Scientist: The target is peptidyl-tRNA hydrolase from Staphylothermus marinus, and the binder is a nanobody, numbered sequentially along its chain.

Target: MLRNTEYKQVIIVRTDIKMSKGKLAVQVAHAAVSAAFEAYKKKREWFLEWWATGQKKIVVKGGSERDLLKYAEMAKKKDLPVAIIRDAGLTELPPNTLTAVGIGPGPSRKIDEITGDLKLL

Starting nanobody: EVQLVESGGGLVQPGGSLRLSCAASGFTDINLADSWVRQAPGKGLEWIGRIYVPGIALYNPSLKSLVTISRDNSKNTLYLQMNSLRAEDTATYYCARNVMDYDSPDGGYKVYWGQGTTVTVSS

Predicted complex (target, then binder):
């Protein structure tokens, strides 16, 4: 019997501010690692299956800080792992700038209810 | 090149125990997880369980009390211990290995299957 649930992680990036390619890449990495750690603590079986099936990740355009916080709240209400990433402000951005939200790993169908209409980065 | 070879099948009496082995060779990609699956005559595939890299195993709830999956990394061998066997446990038993697929742009995996070993539970 094959398992019939697909798992993924979606990273929503801030798009109403300018980030260098390197800065954006690191913010995505922070979101991925922090959200995965939340899943390991609170949704262990989801984490394990996601890991075993290749750690699928999708990066999407999120819009403003307000938009990203809305997606984060929607994910929390669905009991999904969530990480909110704020930059320390030591380089190109003001202190405490929200840059990305990581959601999952979790069931793809459940995450799609939140992010399914967002465009790929 | 890559190979999974099951062994240890055969005829066993009801109530008996059996340990199946799955020897892996030729794998150079990162191992993500190993699984046991069975197919009874005329039936579909039934998932038995999966062992993940940290050594945690998850099982089909209906089989959990009857089976144990383990792995010996020094021998590159996966095991399935089965106890209290019944006629309905008659099946071909397959091992499978998930490995990372670096060609997938979003993340992905490949599955390799063994050829199977047959277990018959009969008086």

Where is the site?

Colleague: It centres on a target helix bearing Glu45, Leu48, Glu49, Trp51, Ala52 and Thr53, continues through Gly54 to Lys57, and includes the target's N-terminus. All structures and binding changes here are computed, and none is confirmed by measurement.

Scientist: Should I expect the nanobody mutations Asp29 to Gln and Asp106 to Ser to boost binding?

Colleague: Yes, a slight boost is predicted, and this becomes the reference, the design we build on and compare against. Position 29 in CDR1 has no stable contact either way, while position 106 in CDR3 loses its backbone hydrogen bond to target Lys57. The contacts don't explain the gain.

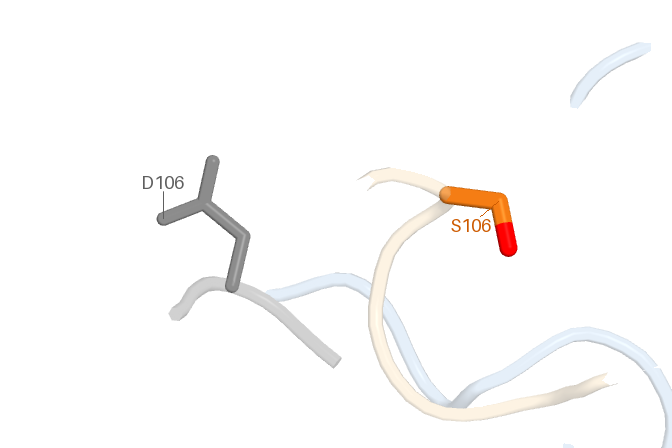
Asp106 to Ser, with the old side chain in gray overlaid on the new in orange, and no target residue near enough to appear in blue. Only one of the repeated predictions is pictured each time, with dashes for its possible hydrogen bonds; the text counts only contacts that most of the models share.

Scientist: Evaluate Leu32 to Val, Asn98 to Tyr and Tyr109 to Ser: better binder, worse or equivalent?

Colleague: Far worse, by prediction, with no reliable pose. In the reference, Leu32 lies against target Trp51 and Ala52, Asn98 hydrogen-bonds to the Ala52 backbone, and Tyr109 covers target Thr53 and Gly54. Disturbing all three probably loosens the hold on the helix end.

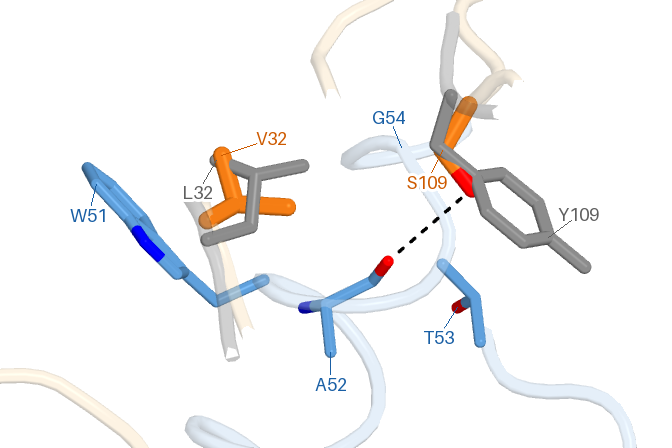
Tyr109 to Ser and Leu32 to Val beside target Trp51 through Gly54.

Scientist: Is a variant with Gly107, Gly108 and Tyr109 all mutated to Leu worse than the reference?

Colleague: No, it is modelled as equivalent, and is not kept. The glycines' glancing contacts disappear, but Leu109 still meets target Thr53, so that contact may not need an aromatic ring.

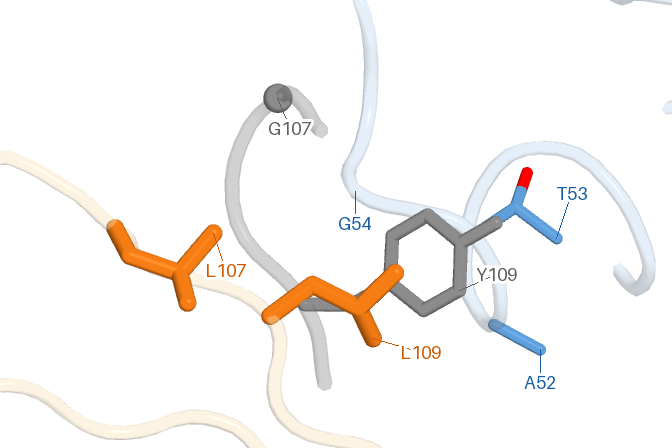
Tyr109 to Leu and Gly107 to Leu near target Ala52, Thr53 and Gly54.

Scientist: Does Leu58 to Lys, in CDR2, favour binding or disfavour it?

Colleague: Neither, the prediction suggests, so the reference stays. Leucine rests against target Met1 and Glu45, whereas lysine finds no lasting partner. The pose shifts, and new contacts, including binder Met100 against target Gly54 and Gln55, may compensate.

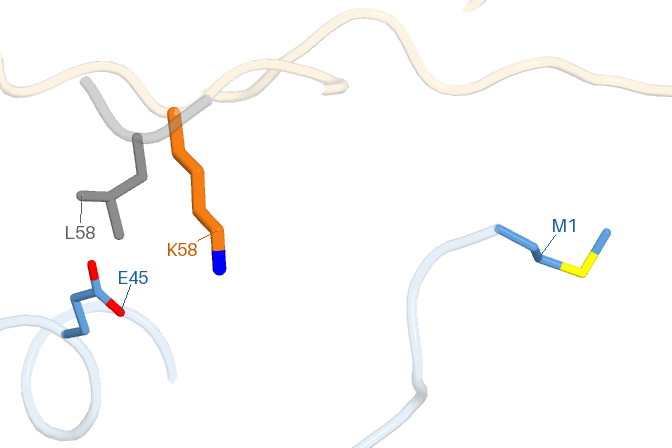
Leu58 to Lys with target Met1 and Glu45.

Scientist: Would Tyr52 to Leu with Ile56 to Asn outcompete the reference?

Colleague: No, it is expected to lose badly, and no convincing pose emerges. In CDR2, Tyr52 spans target Leu48, Glu49 and Ala52 and hydrogen-bonds to Glu49, while Ile56 touches target Arg44 and Leu48. Leucine lacks the hydroxyl and asparagine is polar, so either could be responsible.

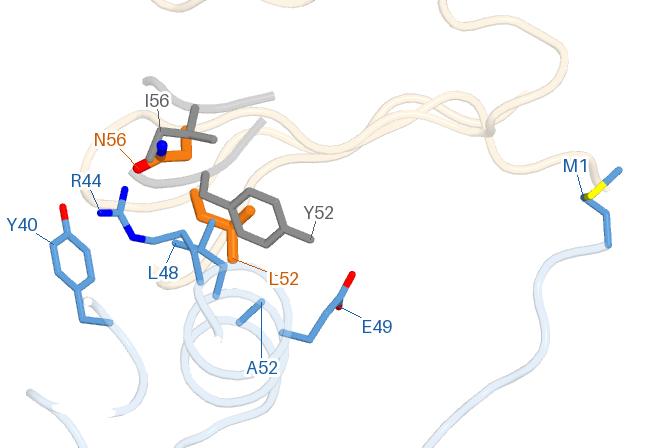
Tyr52 to Leu and Ile56 to Asn around target Arg44, Leu48, Glu49 and Ala52.

Scientist: True or false: combining Leu58 to Lys, Met100 to Gln and Tyr102 to Pro leaves binding about equal.

Colleague: False; predicted binding improves, and this becomes the reference. Lys58 now forms a salt bridge with target Glu45, and Ser106 recovers the backbone bond to target Lys57. Neither Gln100 nor Pro102 holds a contact. Since lysine alone changed little, these CDR3 mutations probably contribute indirectly, perhaps through loop shape.

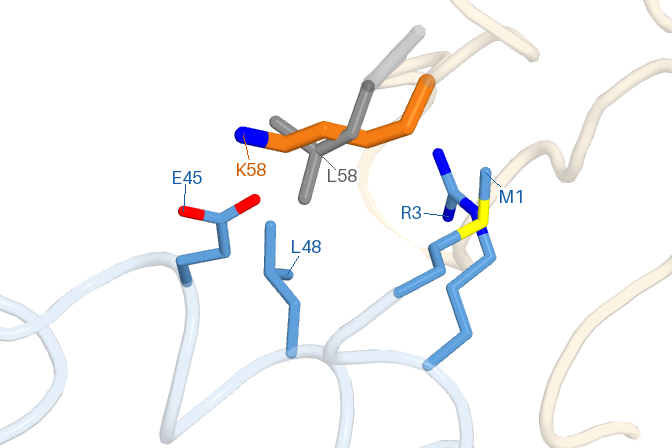
Leu58 to Lys among target Met1, Arg3, Glu45 and Leu48.

Scientist: Should I expect a boost from Ala57 to Thr?

Colleague: No, expect no change, and alanine stays. Neither side chain at this CDR2 position engages the target, and small contact changes elsewhere bring no net benefit.

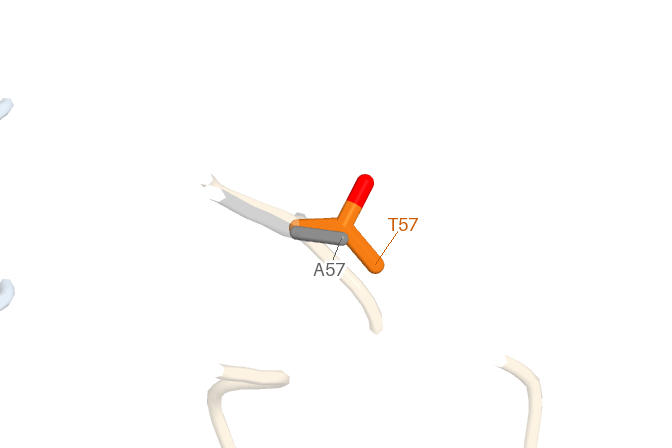
Ala57 to Thr, with no target residue close enough to draw.

Scientist: How would you rate Asn31 to Ser: better, worse or equivalent?

Colleague: Better, as computed, making it the new reference. This CDR1 position has no persistent contact before or after, so the effect seems indirect. Elsewhere, binder Trp47 gains contact with target Met1, Val53 meets target Trp51, and Gln100 hydrogen-bonds to the backbone of target Gly54.

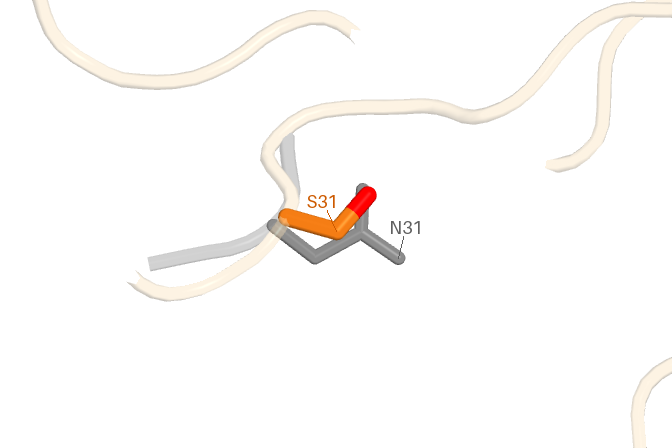
Asn31 to Ser, with no target residue within drawing range.

Scientist: Is the Pro54 to Tyr variant worse at binding than the reference?

Colleague: Yes, it is predicted to be worse, and is dropped. The CDR2 proline sits against target Leu48, while tyrosine only grazes target Trp51. Binder Lys58 also ends up near the like charge of target Arg3. Both lost packing and repulsion may contribute.

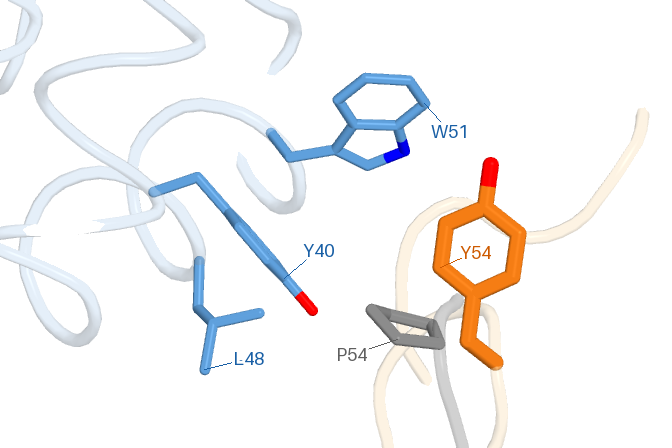
Pro54 to Tyr beside target Tyr40, Leu48 and Trp51.

Scientist: Do Leu32 to Met, Ser106 to Gln and Gly107 to His together favour binding?

Colleague: They strongly disfavour it in the model. Met32 reaches beyond target Ala52 to Trp51 and Gly54, and His107 remains marginal. However, binder positions 106 and 100 lose their hydrogen bonds to the backbone of target Lys57 and Gly54. Wider packing apparently cannot make up for that.

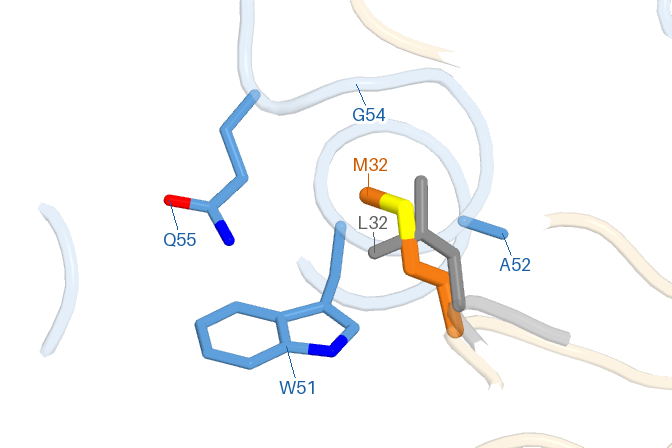
Leu32 to Met with target Trp51, Ala52, Gly54 and Gln55.

Scientist: Would Ser106 to Gln alone outcompete the reference?

Colleague: Plausibly not; they look evenly matched in the prediction, so serine stays. The bond to target Lys57 survives, as suits a link between backbones. This mutation alone therefore doesn't explain the previous round.

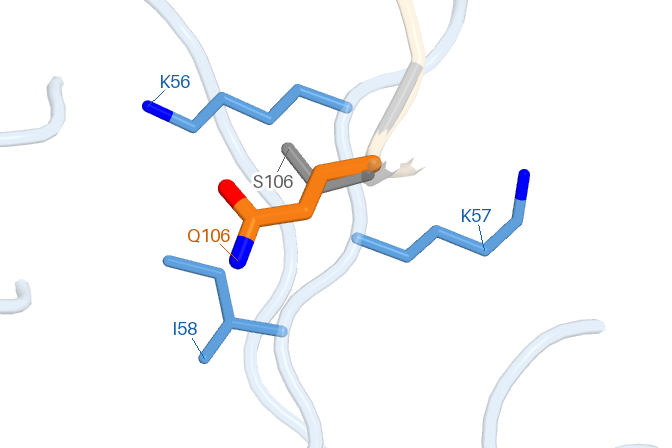
Ser106 to Gln alongside target Lys56, Lys57 and Ile58.

Scientist: Claim: a variant with Val53 to Trp, Lys58 to Asn and Gly107 to Trp binds about as well as the reference. True or false?

Colleague: False; its computed binding is far worse. Position 53 moves from target Trp51 to Phe47 and Leu48, Asn58 touches target Glu45 without a salt bridge, and Trp107 presses on target Gly54, which loses its bond from binder Gln100. The pose shifts, perhaps to accommodate the bulky rings.

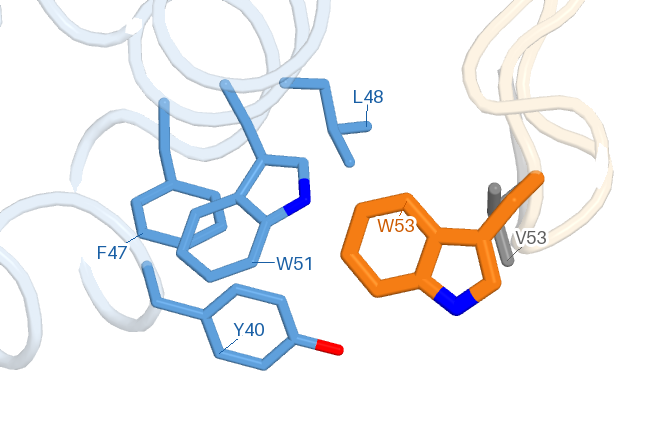
Val53 to Trp, old binder overlaid on the new pose, near target Phe47, Leu48 and Trp51.

Scientist: Should Leu32 to His, Tyr52 to Met and Gly107 to Leu boost binding?

Colleague: No, expect a steep decline, with no dependable pose. Histidine puts a polar ring where leucine met target Ala52, and methionine cannot reproduce tyrosine's hydrogen bond to target Glu49. Gly107 only skimmed the target, but the three effects can't be separated.

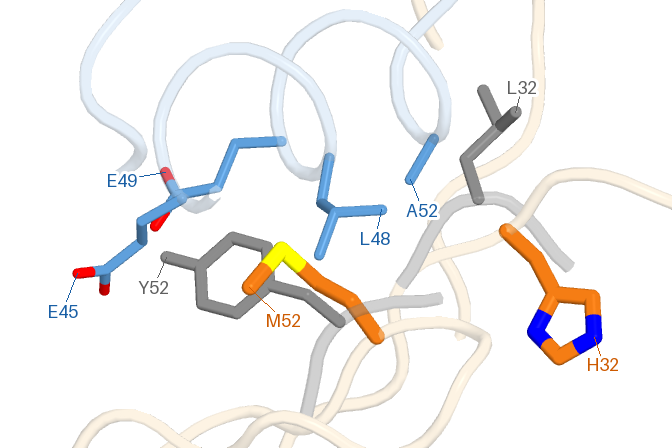
Tyr52 to Met and Leu32 to His, old binder overlaid on the new pose, with target Leu48, Glu49 and Ala52.

Scientist: Evaluate Leu32 to Phe, Gly107 to Tyr and Gly108 to Leu: better, worse or equivalent?

Colleague: A far worse binder is predicted, and its placement is uncertain. Both glycines accepted leucine in an earlier round, so crowding by Phe32 near target Ala52 is a reasonable suspect, though Tyr107 could also interfere.

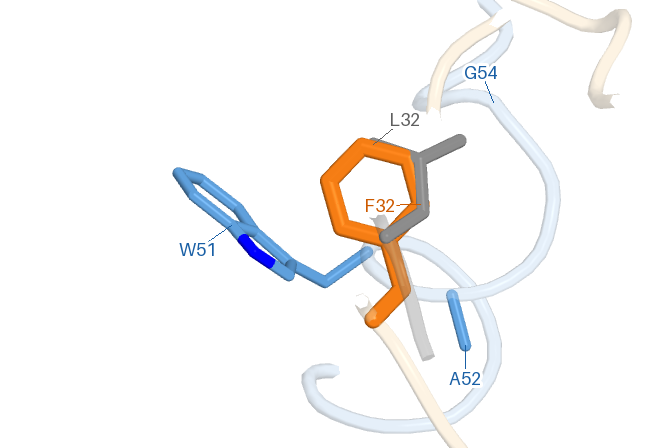
Leu32 to Phe next to target Trp51, Ala52 and Gly54.

Scientist: Is binding worse with Lys58 to Leu, Gln100 to Tyr and Gly108 to Tyr?

Colleague: Yes, much worse, as modelled. Leu58 still touches target Glu45 but cannot pair with its charge. Tyr100 loses the hydrogen bond to target Gly54, which binder Tyr108 merely brushes. The pose shifts too, possibly because those polar links are gone.

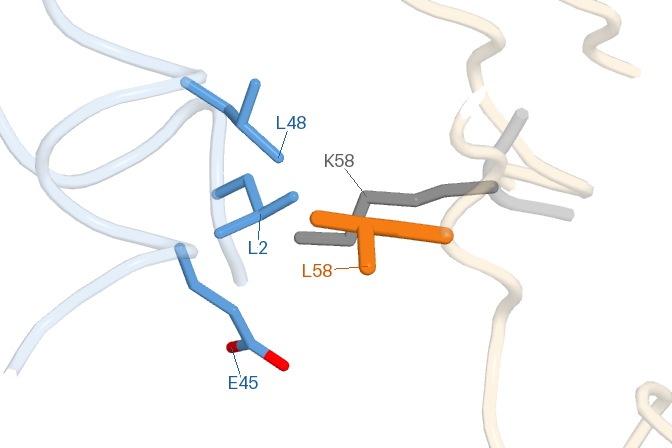
Lys58 to Leu with target Leu2, Glu45 and Leu48.

Scientist: Does Val53 to Leu with Lys58 to Glu favour binding or disfavour it?

Colleague: Neither, by prediction, so the reference stands. Leu53 leaves target Trp51, Glu58 trades the salt bridge for contact with target Leu48, and binder Tyr52 loses its hydrogen bond. New contacts, including a backbone hydrogen bond from Leu32 to target Trp51, may compensate. The salt bridge thus seems dispensable.

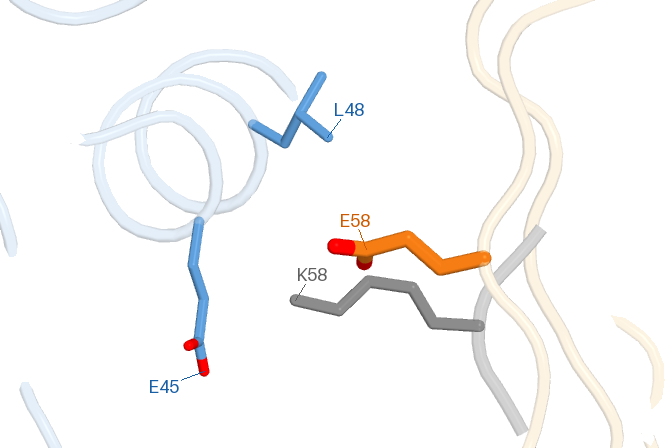
Lys58 to Glu beside target Glu45 and Leu48.

Scientist: Which design comes out best overall?

Colleague: The one carrying Asp29 to Gln, Asn31 to Ser, Leu58 to Lys, Met100 to Gln, Tyr102 to Pro and Asp106 to Ser. It is predicted to bind far better than the start, with moderate confidence in its interface.

Final nanobody: EVQLVESGGGLVQPGGSLRLSCAASGFTQISLADSWVRQAPGKGLEWIGRIYVPGIAKYNPSLKSLVTISRDNSKNTLYLQMNSLRAEDTATYYCARNVQDPDSPSGGYKVYWGQGTTVTVSS

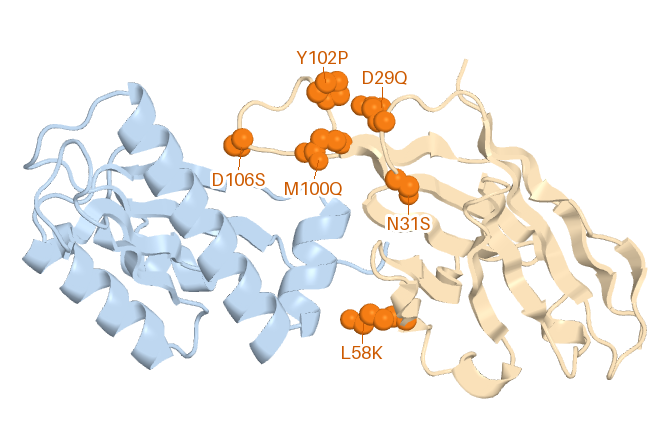
The final complex, with the target pale blue, the binder pale orange and the mutated side chains as orange spheres.

Scientist: So what does this target want from a binder?

Colleague: The predictions favour compact nonpolar packing on its helix: binder Leu32 and Ala33 on target Ala52, and binder Pro54 and Ile56 on target Leu48. Target Glu49 takes a hydrogen bond from the binder's aromatic Tyr52 and a salt bridge from its Arg50. Lysine at binder position 58 suits target Glu45, though its benefit depends on context.

In CDR3, they favour amides at 98 and 100 bonding to the target backbone, a backbone link from 106 to target Lys57, and a sizeable side chain at 109 over target Thr53. Avoid tyrosine at binder position 54, and be wary of replacing Leu32 or Tyr52 or putting aromatic rings at 107 or 108, although those warnings come only from combined mutations. Positions without contacts matter too, as the predicted gain from Ser31 suggests.